The starting design is a 75-residue helical minibinder that lays its first and third helices against a DUF6438 domain-containing protein from Flavobacteriaceae. Every structure and effect described here comes from a computed model of the interface, not from measurement.

Target sequence: MKYYIISLISVLIMSCKSSHLSPKDSLVSISKNPCLKYCEVYDLHIYSDGTFVYKGVLNVDKKGTYQGQISKEALSEIKALLEKIPQEHTPIKGRDIASITIKYKSVNNTYKYNNIYLKDINSFAAEIVKSIP

Starting binder sequence: SEEAEYELIQAFFRAKAYEIEEERERIKRPGGPSERELEEFLEEMKREFVEATPGQASEEAAEEFIAIVRAQVEA

In silico complex, binder last:
């Protein structure tokens, strides 16, 4: 009896911050979208305290929801990159090349994944995903 | 708008990702579904998209959604 109660409490206490975090409260949301080829589909949410939540949807090595933390230095880096993103965008429809949707402050735009102004942001996101055990 | 329609496609795709992956695995098995059965799956997915997006998405958006779903099922 006590073991099961303690176990239940531990599970509830050990619920990841990600299970209680709303995407609407994230500092930035970065989503890779499906395409007409084999494109990874995932969502990445980074919060002001450096917490990140990754949700692997399809065509990814890591499916499901994972949580982790980036350093203050990494958080400053991604903020600086996000301040430089172009305001101009072109709507993306069922393309051979992947698209990425970025939600940051008032920006909510979809870009081609190979957009040259997103190169460093794409690399940053890829490193976060690679860091997931 | 075209952006709003694209967001609907993205959201609905994510909502259906499990079913899409199941269909992908089903067509790979020996004795898998006929071409007719695949088309029935795609037609049902299109119907569900249209029903979930009344007055919000054009026929063009529904066809784009289905093109993406077919590509992922056949990948």
């Amino acid at each position: 009896m006590k073991y099961y109660i303690i176990s239940l409490i531990s599970v509830l206490i050990m619920s990841c911050k990600s299970s209680h975090l709303s995407p609407k409260d994230s500092l930035v949301s970065i989503s890779k979208n499906p395409c007409l080829k084999y494109c990874e589909v995932y969502d990445l949410h980074i919060y002001s305290d450096g917490t990140f939540v990754y949700k692997g949807v399809l065509n990814v090595d890591k499916k499901g929801t994972y949580q982790g933390q980036i350093s203050k230095e990494a958080l400053s880096e991604i903020k600086a990159l996000l301040e430089k993103i172009p305001q101009e965008h072109t709507p993306i429809k069922g393309r051979d090349i992947a698209s990425i949707t970025i939600k940051y402050k008032s920006v909510n735009n979809t870009y081609k994944y190979n957009n040259i102004y997103l190169k460093d942001i794409n690399s940053f996101a890829a490193e976060i995903v690679k860091s997931i055990p | 708008s075209e952006e709003a329609e694209y967001e609907l496609i993205q959201a609905f795709f994510r909502a259906k990702a499990y079913e899409i992956e199941e269909e992908r695995e089903r067509i790979k098995r020996p004795g898998g579904p006929s071409e007719r059965e695949l088309e029935e799956f795609l037609e049902e997915m299109k119907r569900e998209f249209v029903e979930a997006t009344p007055g919000q998405a054009s026929e063009e958006a529904a066809e784009e959604f289905i093109a993406i779903v077919r590509a992922q099922v056949e990948a």

On binder helix 1, F13 rests against target P34 and L58, while R14 and E21 form salt bridges with target D43 and K63, respectively. On helix 3, I68 and A71 meet target P34 and L36, and Q72 hydrogen-bonds to the same loop's backbone. Each candidate is made from, and compared with, the best design so far, called the incumbent.

Applied to this binder, F13Y with R24I is predicted to be highly detrimental to binding. Tyrosine adds a hydroxyl to the ring lying against target P34 and L58, and isoleucine cannot make R24's hydrogen bond to target N59. The candidate cannot be placed reliably, so its new contacts are unknown.

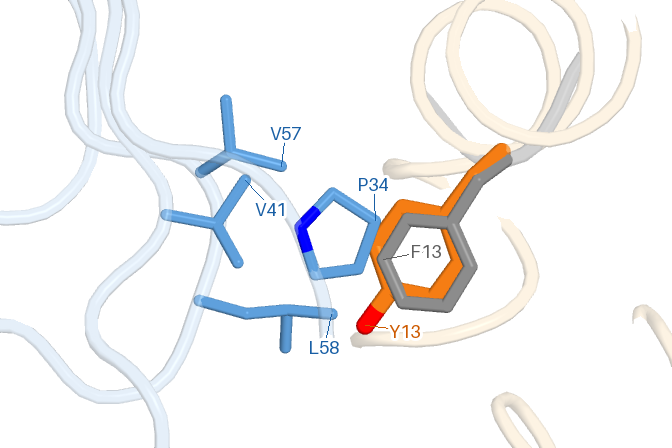
F13Y is shown with the old side chain in gray, the new one in orange, and target P34, V41, V57 and L58 in blue. These views use one predicted model apiece and draw its polar contacts as dashes; the text follows the consensus of the predictions, so the two can differ.

Compared with the incumbent, the binder carrying I68L shows essentially no change in predicted affinity. This helix 3 side chain trades target P34 and G94 for C35 and L36, plausibly an even exchange of nonpolar contact.

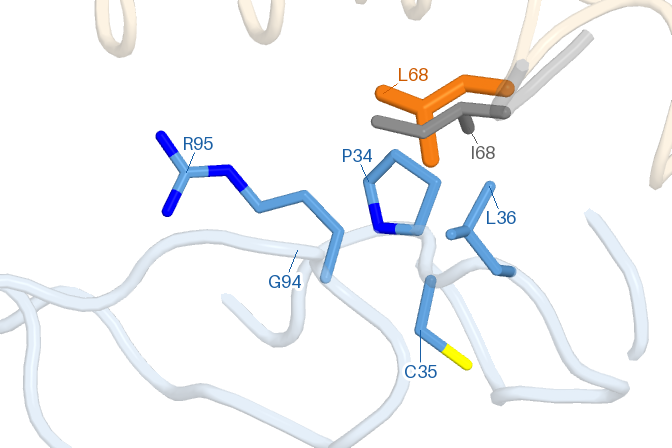
I68L is shown with target P34, C35, L36 and G94.

For F13V with E21K, the predicted outcome is a large loss of affinity. The smaller valine keeps target P34 but no longer reaches L58. Lysine still touches target L58, but replaces the salt bridge to target K63 with a like charge. Either change on helix 1 could be responsible.

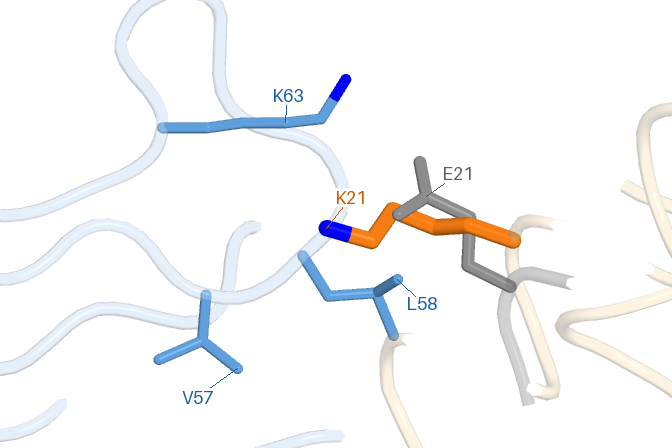
E21K is shown with target V57, L58 and K63.

The A17I candidate's modelled binding underperforms the incumbent's. On helix 1, alanine only grazes target V57, whereas isoleucine presses against V57 and L58, and binder Q10 loses contact with target P34. The added bulk may disturb how the helix sits.

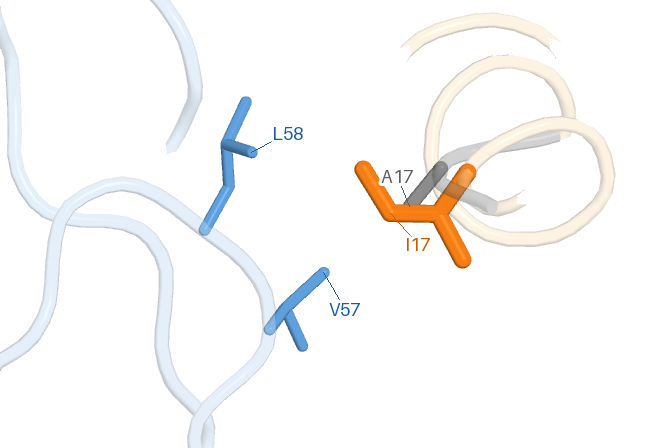
A17I is shown with target V57 and L58.

Where A17V is made, predicted affinity falls sharply. Valine also reaches target V57 and L58, but the binder shifts, losing hydrogen bonds to target S99 and N108. Both valine and isoleucine are β-branched and suit a helix less well than alanine, which may contribute to both losses.

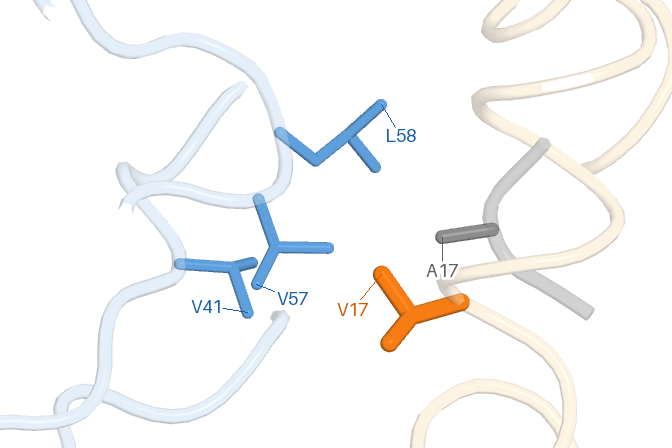
A17V is shown with target V41, V57 and L58.

Together, E64Y and A75F are predicted to be neutral for binding. On helix 3, position 64 leaves target K93 and G94 for L36 and R95, exchanging one backbone hydrogen bond for another. At the binder's end, phenylalanine covers target K37 and Y38, where alanine only brushed Y38. The extra aromatic contact brings no evident net benefit.

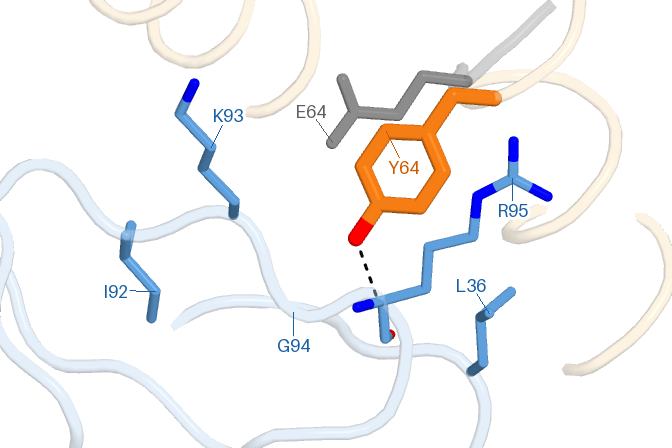
E64Y is shown with target L36, K93, G94 and R95.

Relative to the incumbent, the binder carrying E60L and A71Q shows a large loss of computed affinity. On helix 3, position 60 gives up a marginal contact with target K93, and position 71 moves from target L36 to Y38 as the binder shifts. A long polar side chain may not fit where alanine met L36, although the pair does not isolate that effect.

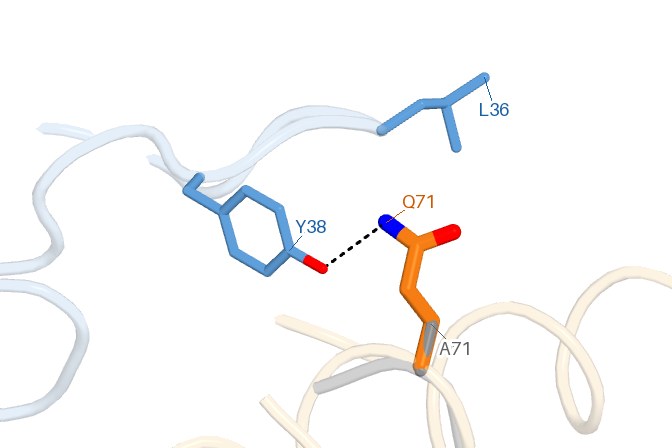
A71Q is shown with target L36 and Y38, the old binder laid onto the new pose.

For A17K with R24I, the prediction is a large drop in affinity. Lysine leans on target V57, which alanine hardly reached, while isoleucine loses the hydrogen bond to target N59 and only skims L58. Both candidates containing R24I fare badly, suggesting that the bond matters, but neither tests it alone.

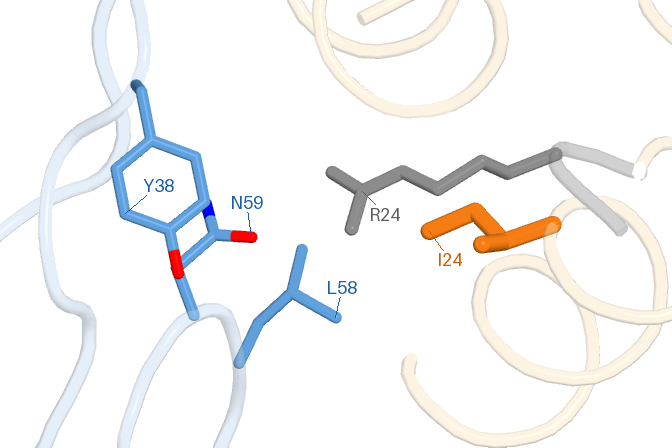
R24I is shown with target Y38, L58 and N59.

With E7G and A67R, the candidate's predicted binding parallels the incumbent's. Glycine removes a hydrogen bond from helix 1 to target N108, and position 67 on helix 3 stays at the fringe of target L36. The N108 bond appears dispensable, at least in this pairing.

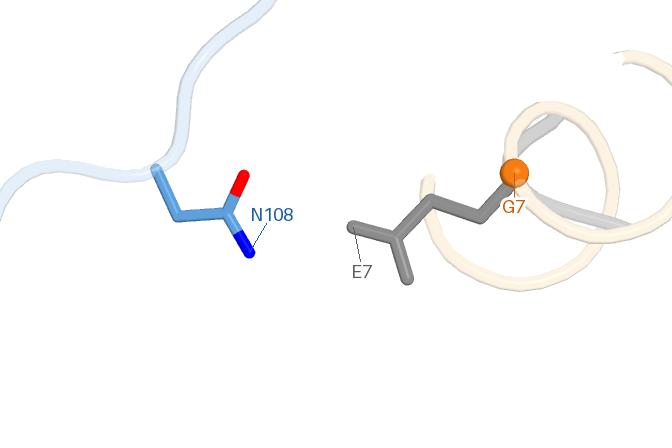
E7G is shown with target N108.

Where Y6N and A75Q are made, predicted affinity climbs. On helix 1, tyrosine lay against target K93 and T110 and hydrogen-bonded to S99; the compact asparagine bonds to T110 instead. At the binder's end, glutamine makes fuller contact with target Y38 than alanine did. Either polar side chain may supply the gain, and both pass into the new incumbent.

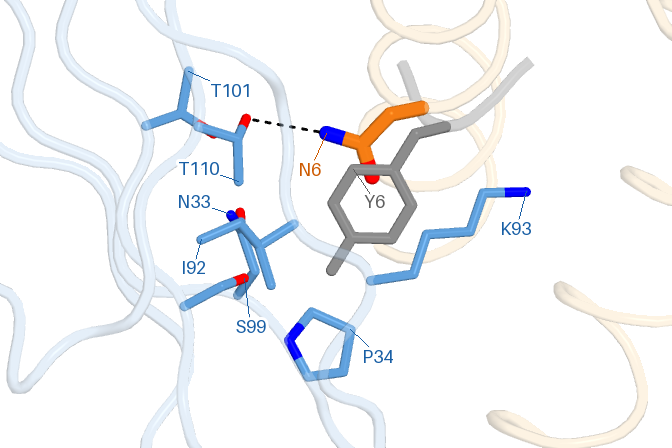
Y6N is shown with target K93, S99 and T110.

Applied to this incumbent, Q10N is predicted to benefit binding. Glutamine on helix 1 rested against target N33 and P34. Asparagine, one methylene shorter, stays against N33 and hydrogen-bonds to both it and target R95. Binder R14 also gains contact with target V41 and a bond to the Y42 backbone. These gains seem to outweigh the loss of binder E2's salt bridge to target K93 and binder N6's bond to target T110. Q10N is carried forward.

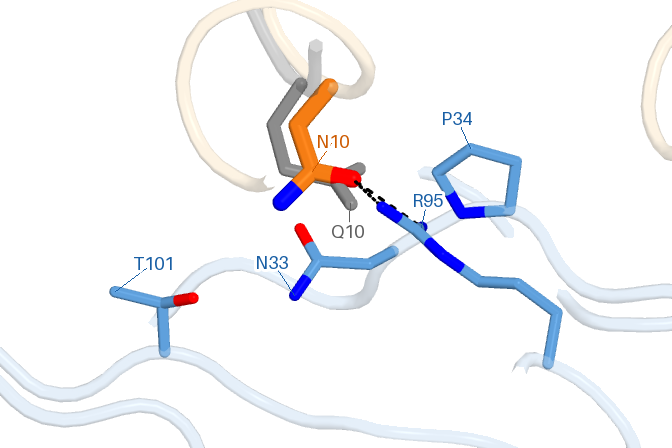
Q10N is shown with target N33, P34 and R95.

Against the updated incumbent, the binder carrying E3D shows no appreciable change in expected affinity. Near the start of helix 1, either acid touches target P91. Aspartate adds a hydrogen bond to target H89, apparently of little value.

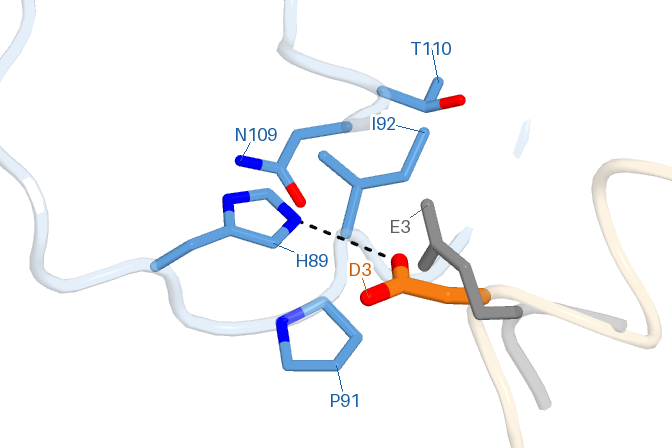
E3D is shown with target H89 and P91.

For E3D with Y18A, the predicted outcome is unchanged affinity. Aspartate keeps the contact with target P91, this time without the H89 bond. Position 18 on helix 1 has no lasting contact with the target as either residue, which probably makes its ring expendable.

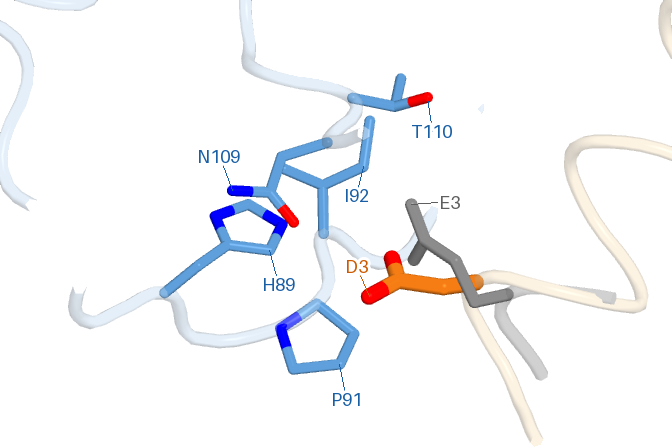
E3D is shown with target H89, P91 and I92.

The Q72N candidate's modelled binding matches the incumbent's. The shorter amide on helix 3 still touches target L58 and bonds to N59 and the C35 backbone, but loses the K37 backbone. Binder N6 gains a backbone hydrogen bond with target R95. Enough of the network seems to survive.

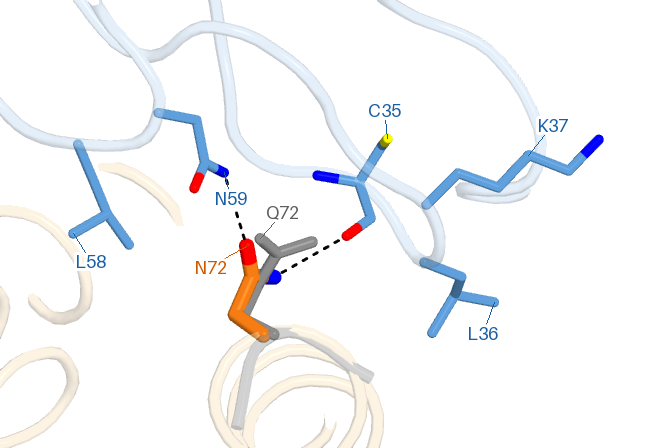
Q72N is shown with target C35, K37, L58 and N59.

Where I68L is made in the present incumbent, predicted affinity is preserved. Leucine retains isoleucine's contacts with target P34 and R95 and adds C35 and L36. Binder N6, however, loses the hydrogen bond it makes to target R95 in the incumbent, perhaps offsetting the wider packing.

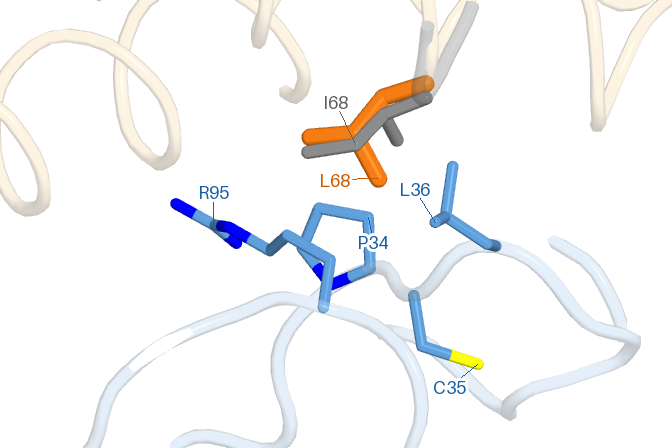
I68L is shown with target P34, C35, L36 and R95.

The substitution M45L is predicted to be neutral for binding. Neither side chain engages the target from this site on helix 2, and a new backbone hydrogen bond between binder N6 and target R95 makes no evident difference.

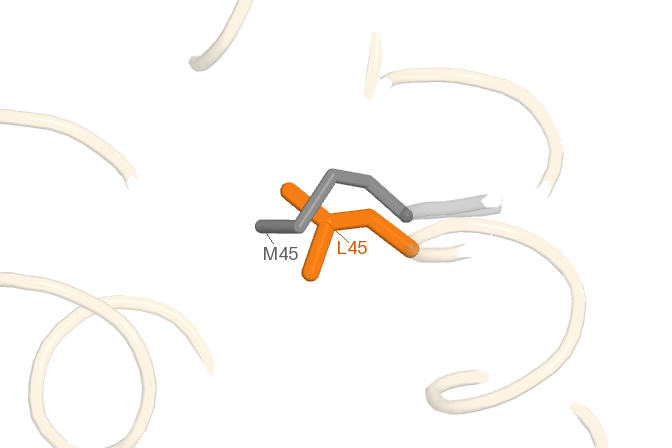
M45L is shown with no target residue close enough to draw.

Beside the incumbent, the binder carrying E3D and I68L shows about the same computed affinity. Position 3 stays on target P91, and leucine again extends to target C35 and L36 while binder N6 loses its bond to target R95. Two individually neutral substitutions remain neutral together.

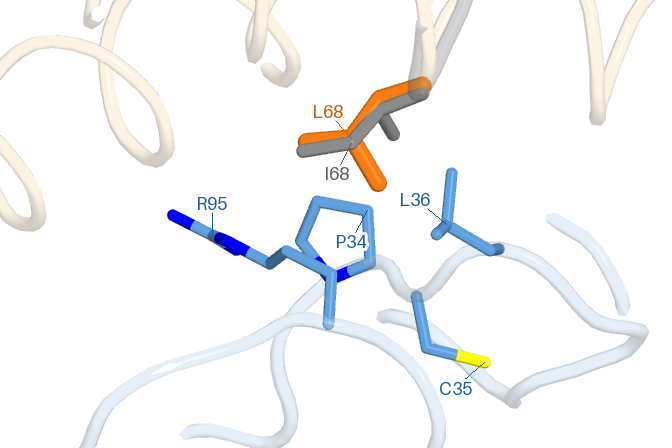
I68L is shown beside target P34, C35, L36 and R95.

For E2D, the prediction is no real change in affinity. Glutamate at the tip of helix 1 now only brushes target K93, so the shorter aspartate probably gives up little by falling out of reach.

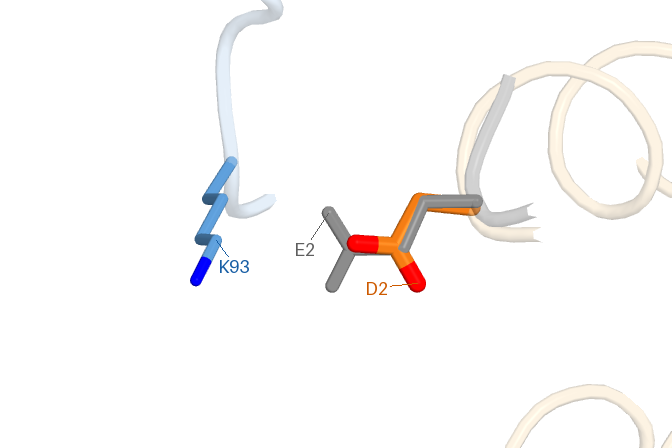
E2D is shown with target K93.

The N6V candidate's predicted binding is on a par with the incumbent's. Valine loses the hydrogen bond to target R95 and only grazes R95 and T110, while binder E3 gains a bond to target H89. An amide at position 6 therefore seems inessential.

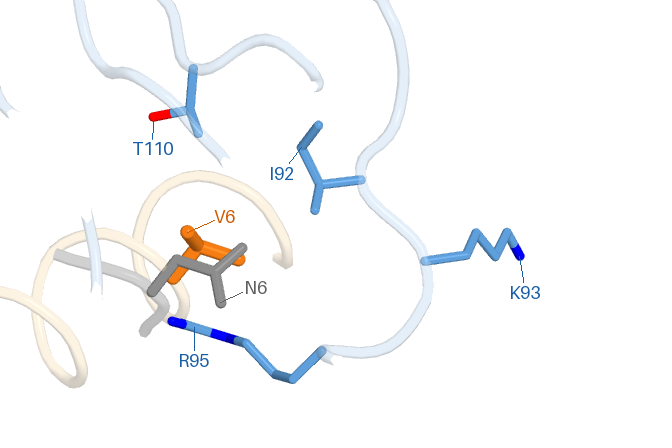
N6V is shown with target R95 and T110.

The best design overall carries Y6N, Q10N and A75Q. It is predicted to bind better than the starting design, and its interface is modelled with confidence.

Final binder sequence: SEEAENELINAFFRAKAYEIEEERERIKRPGGPSERELEEFLEEMKREFVEATPGQASEEAAEEFIAIVRAQVEQ

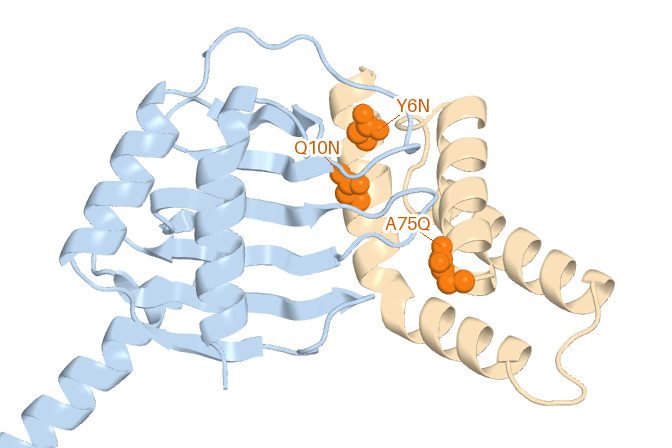
The final complex is shown with the target in pale blue, the binder in pale orange, and side chains that differ from the start as orange spheres.

Against this target, the predictions favor a nonpolar center bordered by polar side chains of suitable reach. The center uses phenylalanine at binder position 13 against target P34 and L58, isoleucine or leucine at 68 against target P34 and R95, and alanine at 71 against target L36. The clearest single gain is asparagine at 10, which bonds to target N33 and R95. The favored design also keeps binder R14 and E21 paired with target D43 and K63, binder R24 bonded to target N59, and either amide at 72 bonded to the target backbone at C35. Asparagine at 6 and glutamine at 75 help as a pair, and valine serves about as well at 6.

The predictions argue against replacing alanine at binder position 17 with a larger, β-branched residue. With less certainty, since the substitutions came in pairs, they also disfavor shrinking or hydroxylating F13, reversing the charge of E21, making R24 nonpolar and enlarging A71. Binder positions 2, 3, 7, 18, 45, 64 and 67 tolerate the substitutions tried, and added contact alone is no assurance of higher predicted affinity.